Q: A tyrosine on a helix of the target, a bacterial nucleotidyltransferase, marks a site that runs from helical surface into an aromatic loop. An 89-residue minibinder is modelled against it.

The target reads: MLLLHDIFNSIQKIETYTRDMSFDIFIQDDKTTDAVIRNFEVIGEAANQLPELFCEQNPHIQWRRMADFRNVLVHKYFGVDLQLVWEITQYNLPELKQQIAALLS

The starting binder reads: GAQEIYELYKEINWAKIDFLALVARSDDPAEVAAFAEEMKGYFKSRLDFLAKDPEPSAAELRRVTLGIEKQVLRFKAEFERRAREKAAQ

The two are predicted to dock like this:
Amino acid sequence: MLLLHDIFNSIQKIETYTRDMSFDIFIQDDKTTDAVIRNFEVIGEAANQLPELFCEQNPHIQWRRMADFRNVLVHKYFGVDLQLVWEITQYNLPELKQQIAALLS
Amino acid sequence: GAQEIYELYKEINWAKIDFLALVARSDDPAEVAAFAEEMKGYFKSRLDFLAKDPEPSAAELRRVTLGIEKQVLRFKAEFERRAREKAAQ
């Protein structure tokens, strides 16, 4: 359960850091982009550490993809794609947050 | 409608992560190219189907299609560049 709290808390941090931002402001704000990327790494690492059976019992949650995203960000394959980071924040994180919240409730 | 477009953006983003993960683990350019073509074909088919329905808007569908094509080409070019750098070591 600590891992799920880590995921949830990191999603909340990303939302707080990017609130009321445009993409153009986001890519120009190195402090914010660094903080957002760091929190995606926390999310992916936590997802990677969850027991396999637990992940199999919750197959609608994209555990492997968040772990894969963390690996891409940590190793900086092809440089960091800030457009993709932003798109994940805007379109994919809200659903993930709801899914994790349901597990914690 | 607007919900179908939102779901398509989420699916596109996950597919981009899958592609980056493949590029990171593969030493086979043909494998990477095949995945890129399959991904483009799949999303083109999804967009063609959605375009037959007046919801969502045609302008949004066109923008998504062009975005997919642009991103796939960028990743393919980036993979080829890094492969050349690795081979030159």

What kind of evidence is there on its mutants?

A: Structures and outcomes alike come from computer prediction, and nothing is measured. Every replacement is in the binder, and each mutant is compared with the baseline, the best design so far.

Q: What does alanine 24 to asparagine do?

A: Ala24, on the binder's first helix, rests against target Tyr77. The modelled interface is about as good as before. Asparagine only grazes target Asn71, Val72, His75 and Phe78, and binder Gln71 loses its hydrogen bond to target Asp81. The larger side chain seems to find room but no firm partner.

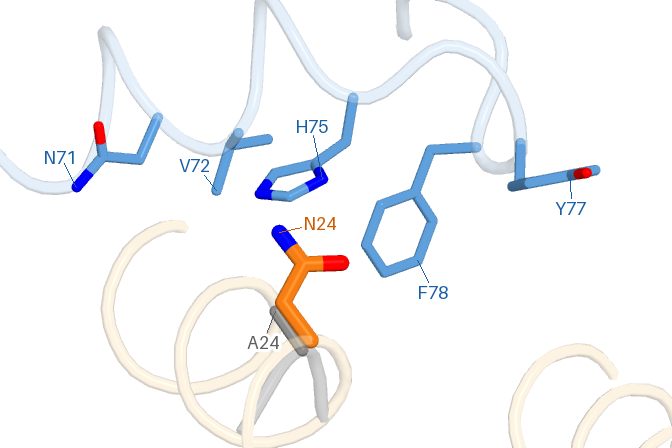
Alanine 24 to asparagine, with the old side chain gray, the new one orange, and target Asn71, Val72, His75, Tyr77 and Phe78 blue. Only one of the repeated predictions is pictured each time, with dashes for its possible hydrogen bonds; the discussion ignores those that don't recur across predictions.

Q: And phenylalanine 75 to valine?

A: Phe75, on the third helix, just brushes target Asp81. Predicted binding holds level. Valine has no lasting target contact, suggesting that the ring contributes little in this design.

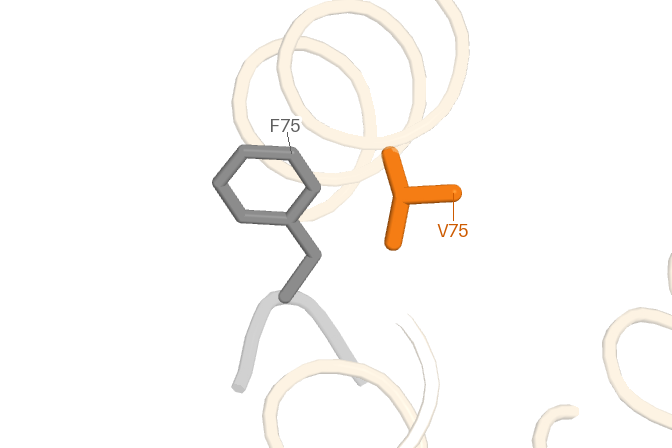
Phenylalanine 75 to valine, with the old binder overlaid on the new pose.

Q: What about arginine 82 to methionine?

A: Arg82, further along that helix, lightly touches target Tyr77 and Phe78. The replacement is computed to be neutral. Methionine and binder Ala24 settle against Phe78, but Ala24 leaves Tyr77 and binder Glu78 leaves Phe78, so gains and losses may cancel.

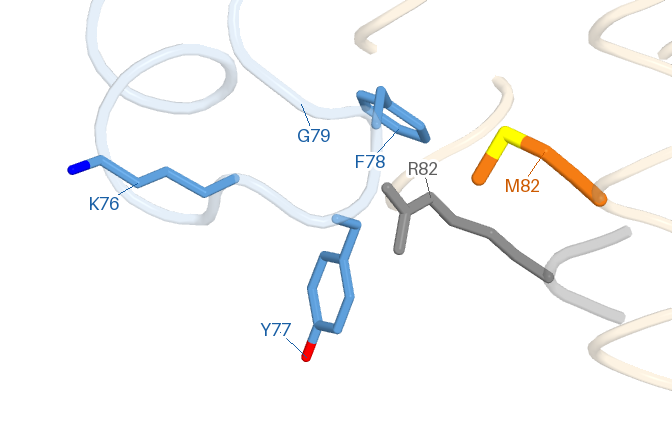
Arginine 82 to methionine beside target Tyr77 and Phe78.

Q: How does tryptophan 14 to methionine fare?

A: Trp14, on the first helix, lies against target Gln62, Arg65, Met66 and Asn92. The mutant is predicted to bind about equally well. Methionine keeps these contacts except Met66, so a flexible nonpolar chain apparently covers enough of the patch.

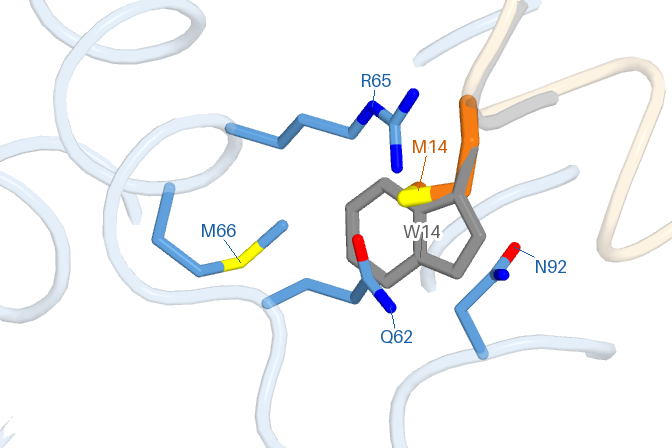
Tryptophan 14 to methionine among target Gln62, Arg65, Met66 and Asn92.

Q: And arginine 82 to histidine?

A: The arginine skims target Tyr77 and Phe78, and replacing it leaves the prediction essentially unchanged. Histidine leans on Tyr77, a contact that seems to add little.

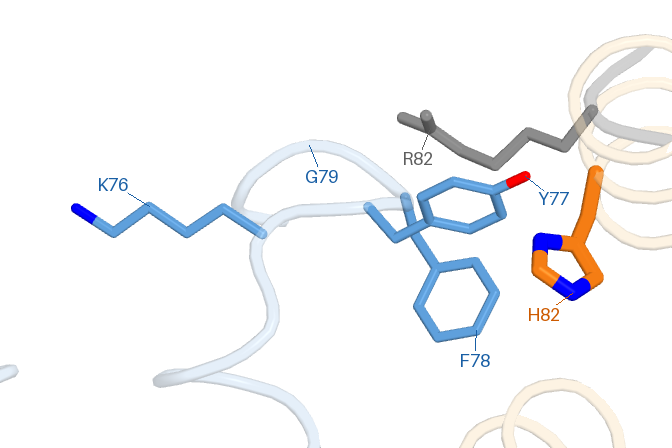
Arginine 82 to histidine beside target Tyr77 and Phe78.

Q: What happens with tyrosine 6 to phenylalanine?

A: Tyr6, early in the first helix, presses against target Tyr91 and hydrogen bonds to its backbone. The modelled interface holds steady. Phenylalanine keeps the packing without the hydroxyl, which suggests that the hydrogen bond is dispensable.

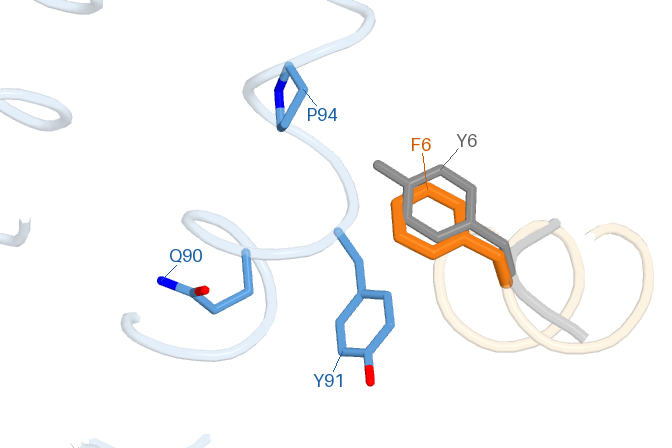
Tyrosine 6 to phenylalanine near target Gln90, Tyr91 and Pro94.

Q: And arginine 82 to lysine?

A: Giving up the arginine's faint contact with target Tyr77 and Phe78 is expected neither to help nor to hurt. Lysine keeps the charge but finds no stable partner. Like methionine and histidine, it points to a peripheral position.

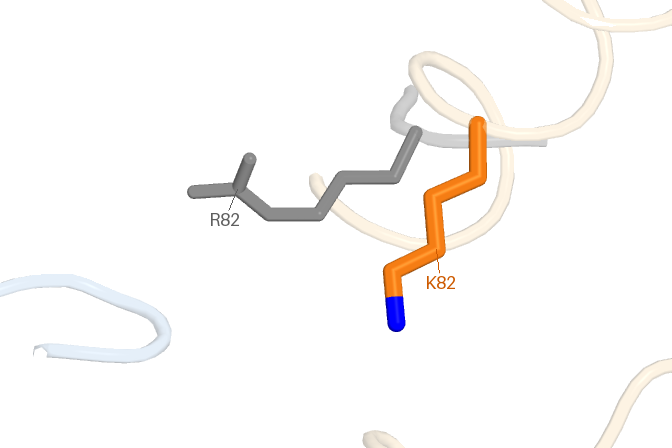
Arginine 82 to lysine, with the old binder overlaid on the new pose.

Q: What about tryptophan 14 to aspartate?

A: This removes the ring covering target Gln62, Arg65, Met66 and Asn92. The mutant is predicted to bind worse. Aspartate forms a salt bridge with Arg65 and a hydrogen bond to Asn92, but loses Gln62 and Met66, and the binder shifts. Since methionine is tolerated, nonpolar bulk probably matters more here than the new polar bonds, which must repay the cost of stripping water from a charge.

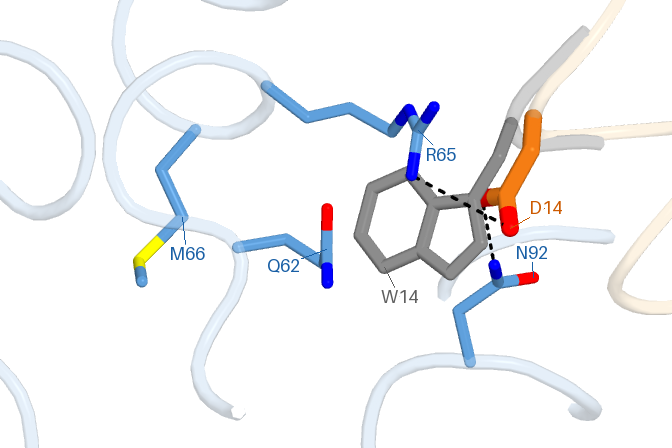
Tryptophan 14 to aspartate among target Gln62, Arg65, Met66 and Asn92.

Q: Suppose tyrosine 9 to aspartate, asparagine 13 to phenylalanine, arginine 74 to histidine and arginine 82 to glutamine come together?

A: On the first helix, Tyr9 rests on target Tyr91, while Asn13 fits against target Leu84, Glu87 and Ile88 and hydrogen bonds to Asn92 and the Glu87 backbone. On the third, Arg74 grazes target Asp81, and Arg82 the aromatic loop. The modelled interface deteriorates sharply. No reliable pose emerges, so new contacts cannot be read. Swapping Asn13's hydrogen bonds for a bulky ring is a plausible cause, but it is not isolated.

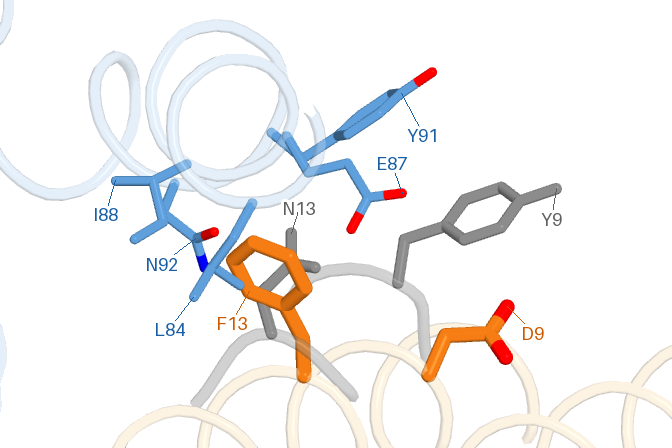
Asparagine 13 to phenylalanine and tyrosine 9 to aspartate, with target Leu84, Glu87, Ile88, Tyr91 and Asn92.

Q: What of tyrosine 6 to tryptophan, lysine 10 to aspartate, leucine 20 to glutamine and glutamate 78 to aspartate?

A: Tyr6 and Lys10 both touch target Tyr91, and Lys10 also meets target Asn92 and forms a salt bridge with Glu95. Leu20, later in the first helix, contacts target Val72, and Glu78, on the third, target Phe78. The combination is computed to be strongly unfavorable, and the binder cannot be placed with confidence. Aspartate 10 might repel Glu95, and glutamine 20 might suit a nonpolar patch poorly, but the blame cannot be assigned.

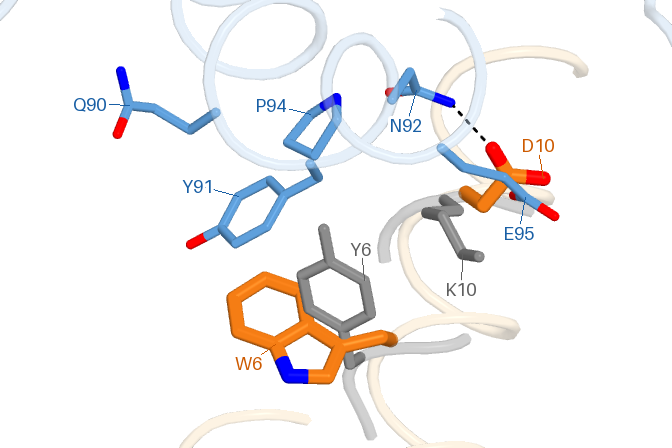
Lysine 10 to aspartate and tyrosine 6 to tryptophan, with target Tyr91, Asn92 and Glu95.

Q: How about phenylalanine 75 to leucine?

A: The ring hardly reaches target Asp81, and predicted binding stays about the same without it. Leucine makes no persistent contact. The binder shifts, moving its Ala24 from target Tyr77 to His75 and Phe78, apparently an even trade.

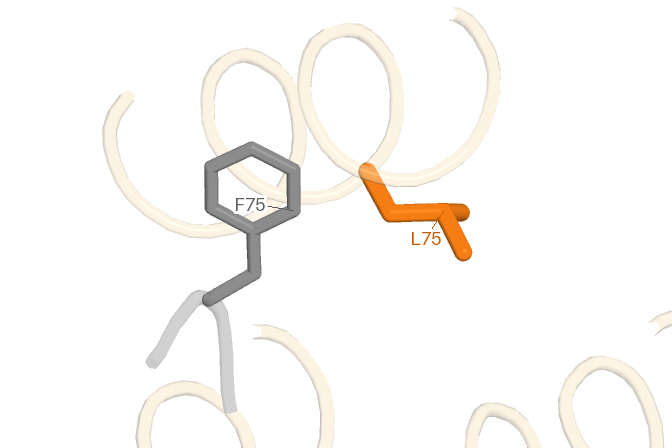
Phenylalanine 75 to leucine, with the old binder overlaid on the new pose.

Q: And phenylalanine 79 to leucine?

A: Phe79, on the third helix, has only glancing contact with target Phe78. The replacement is computed to be neutral. Leucine does not engage the target, and there is probably little to lose.

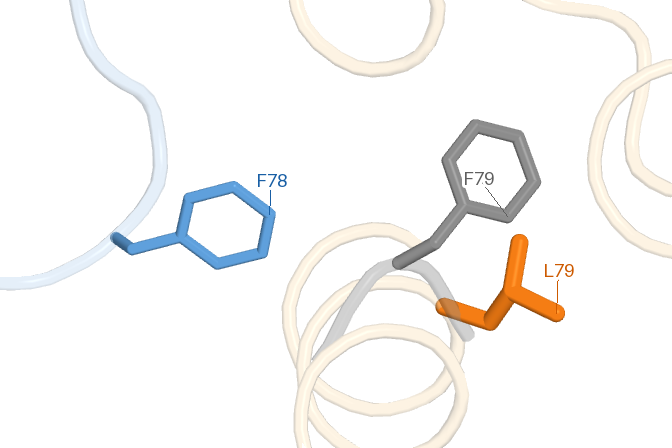
Phenylalanine 79 to leucine near target Phe78.

Q: What comes of tyrosine 6 to arginine, tyrosine 9 to tryptophan, lysine 16 to isoleucine and aspartate 18 to glycine?

A: All lie on the first helix. The tyrosines touch target Tyr91, Lys16 lies on target Leu84, and Asp18 forms salt bridges with target Arg64 and Arg65, though near the like-charged Asp68. The set is expected to hurt. Trp9 keeps hold of Tyr91, but Arg6 does not, Ile16 scarcely reaches Leu84, and the salt bridges vanish as the pose shifts. Glycine could also loosen the helix, though no single replacement is shown to be responsible.

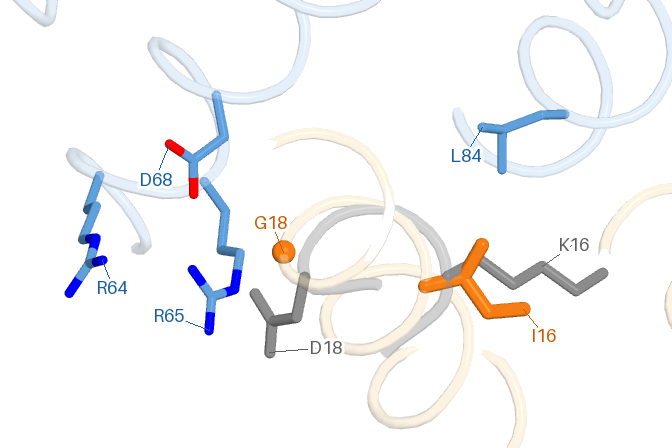
Aspartate 18 to glycine and lysine 16 to isoleucine, with target Arg64, Arg65, Asp68 and Leu84.

Q: What about tyrosine 6 to aspartate alone?

A: Tyr6 offers target Tyr91 both packing and a hydrogen bond. The mutant is predicted to bind much like the baseline. Aspartate only brushes Tyr91, so even the ring appears optional.

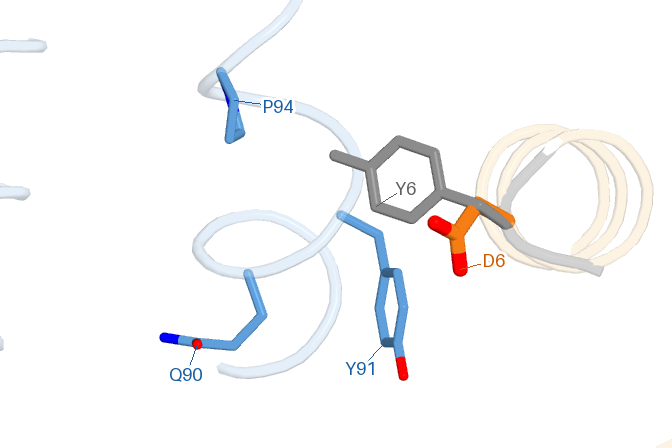
Tyrosine 6 to aspartate near target Gln90, Tyr91 and Pro94.

Q: And tyrosine 6 to proline?

A: The same contacts with target Tyr91 are at stake, and the modelled interface is about as good. Proline has no regular contact, and binder Trp14 loses target Met66. Proline often breaks helices, but may be tolerated so near the start of one.

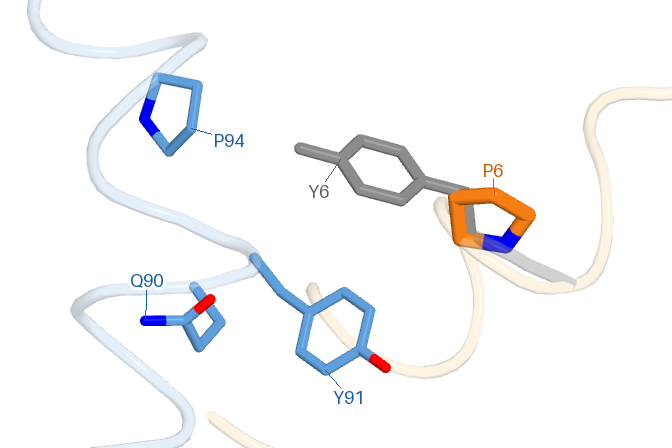
Tyrosine 6 to proline near target Gln90, Tyr91 and Pro94.

Q: What does glutamate 78 to aspartate do by itself?

A: Binder Glu78 rests against target Phe78. Shortening it is computed to make little difference. Aspartate merely skims target Tyr77, so the original packing seems expendable. No replacement so far is carried forward.

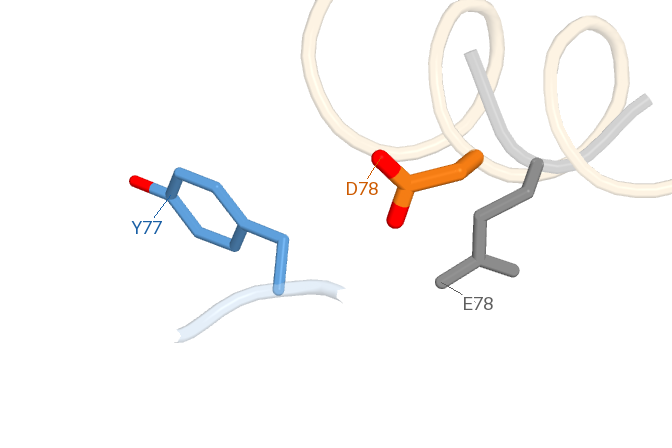
Glutamate 78 to aspartate beside target Tyr77.

Q: And leucine 20 to methionine?

A: Leu20 sits against target Val72. This mutant is predicted to bind far better and becomes the baseline. Methionine keeps Val72 and also reaches target Phe78, although binder Gln71 loses its hydrogen bond to target Asp81. The longer, unbranched chain probably fills the nonpolar space between the target's helix and loop, and its sulfur suits an aromatic neighbor.

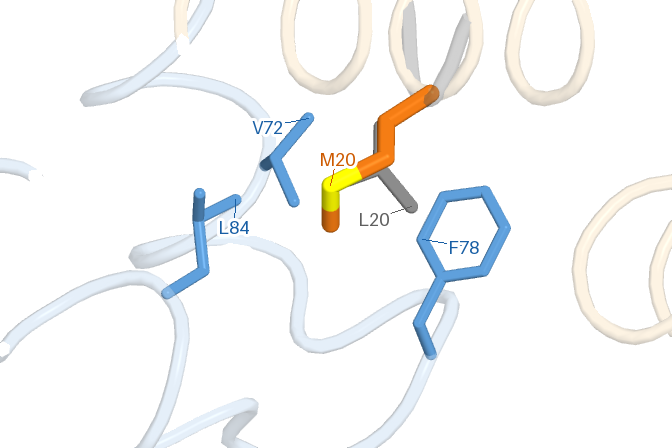
Leucine 20 to methionine with target Val72, Phe78 and Leu84.

Q: On that baseline, what about tyrosine 9 to histidine, lysine 16 to histidine, alanine 24 to asparagine and aspartate 53 to serine?

A: Here Tyr9 touches target Tyr91, Lys16 lies on target Leu84 and forms a salt bridge with Glu87, and Ala24 meets target Tyr77. Asp53, in a binder loop, has no steady partner on the target. The modelled interface improves, and the whole set is kept.

His9 still rests on Tyr91 and hydrogen bonds to it and to Glu87. His16 keeps Leu84 without the salt bridge, Asn24 lies against target His75, and Ser53 stays unengaged. Binder Asn13 gains a hydrogen bond to Glu87. That polar network may explain the gain, but the replacements share the credit, and Asn24 alone is neutral in the starting design.

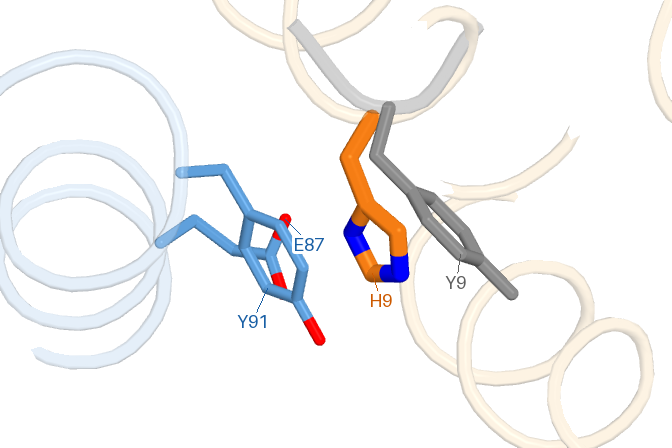
Tyrosine 9 to histidine with target Glu87 and Tyr91.

Q: Which design is best overall?

A: The one carrying His9, His16, Met20, Asn24 and Ser53. Its modelled interface is confident, and it is predicted to bind far better than the start.

Its sequence is: GAQEIYELHKEINWAHIDFMALVNRSDDPAEVAAFAEEMKGYFKSRLDFLAKSPEPSAAELRRVTLGIEKQVLRFKAEFERRAREKAAQ

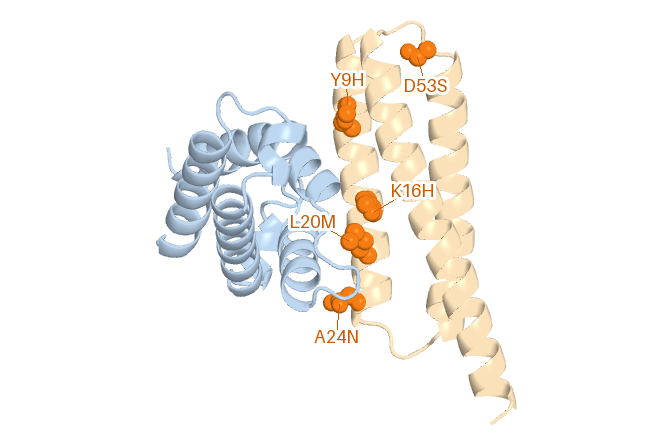
The final complex, with the target pale blue, the binder pale orange, and side chains that differ from the start as orange spheres.

Q: So what does this target want from a binder?

A: The predictions favor an interface carried by the first helix. The clearest preference is methionine at 20, spanning target Val72 and Phe78. Position 14 suits a large nonpolar side chain, tryptophan or methionine. Between them, Ile17 covers target Phe69, Leu84 and Ile88, though no mutant tests it.

Less certainly, since the evidence comes from combined replacements, they favor hydrogen bonding from His9 and Asn13 toward target Glu87, Tyr91 and Asn92, a positive charge at 10 facing target Glu95, and a negative one at 18 facing target Arg65. Binder positions 6, 24, 75, 78, 79 and 82 tolerate the single replacements tried, without gain. The predictions argue against aspartate at 14, and against combinations that strip the polar partners at 10, 13 or 18.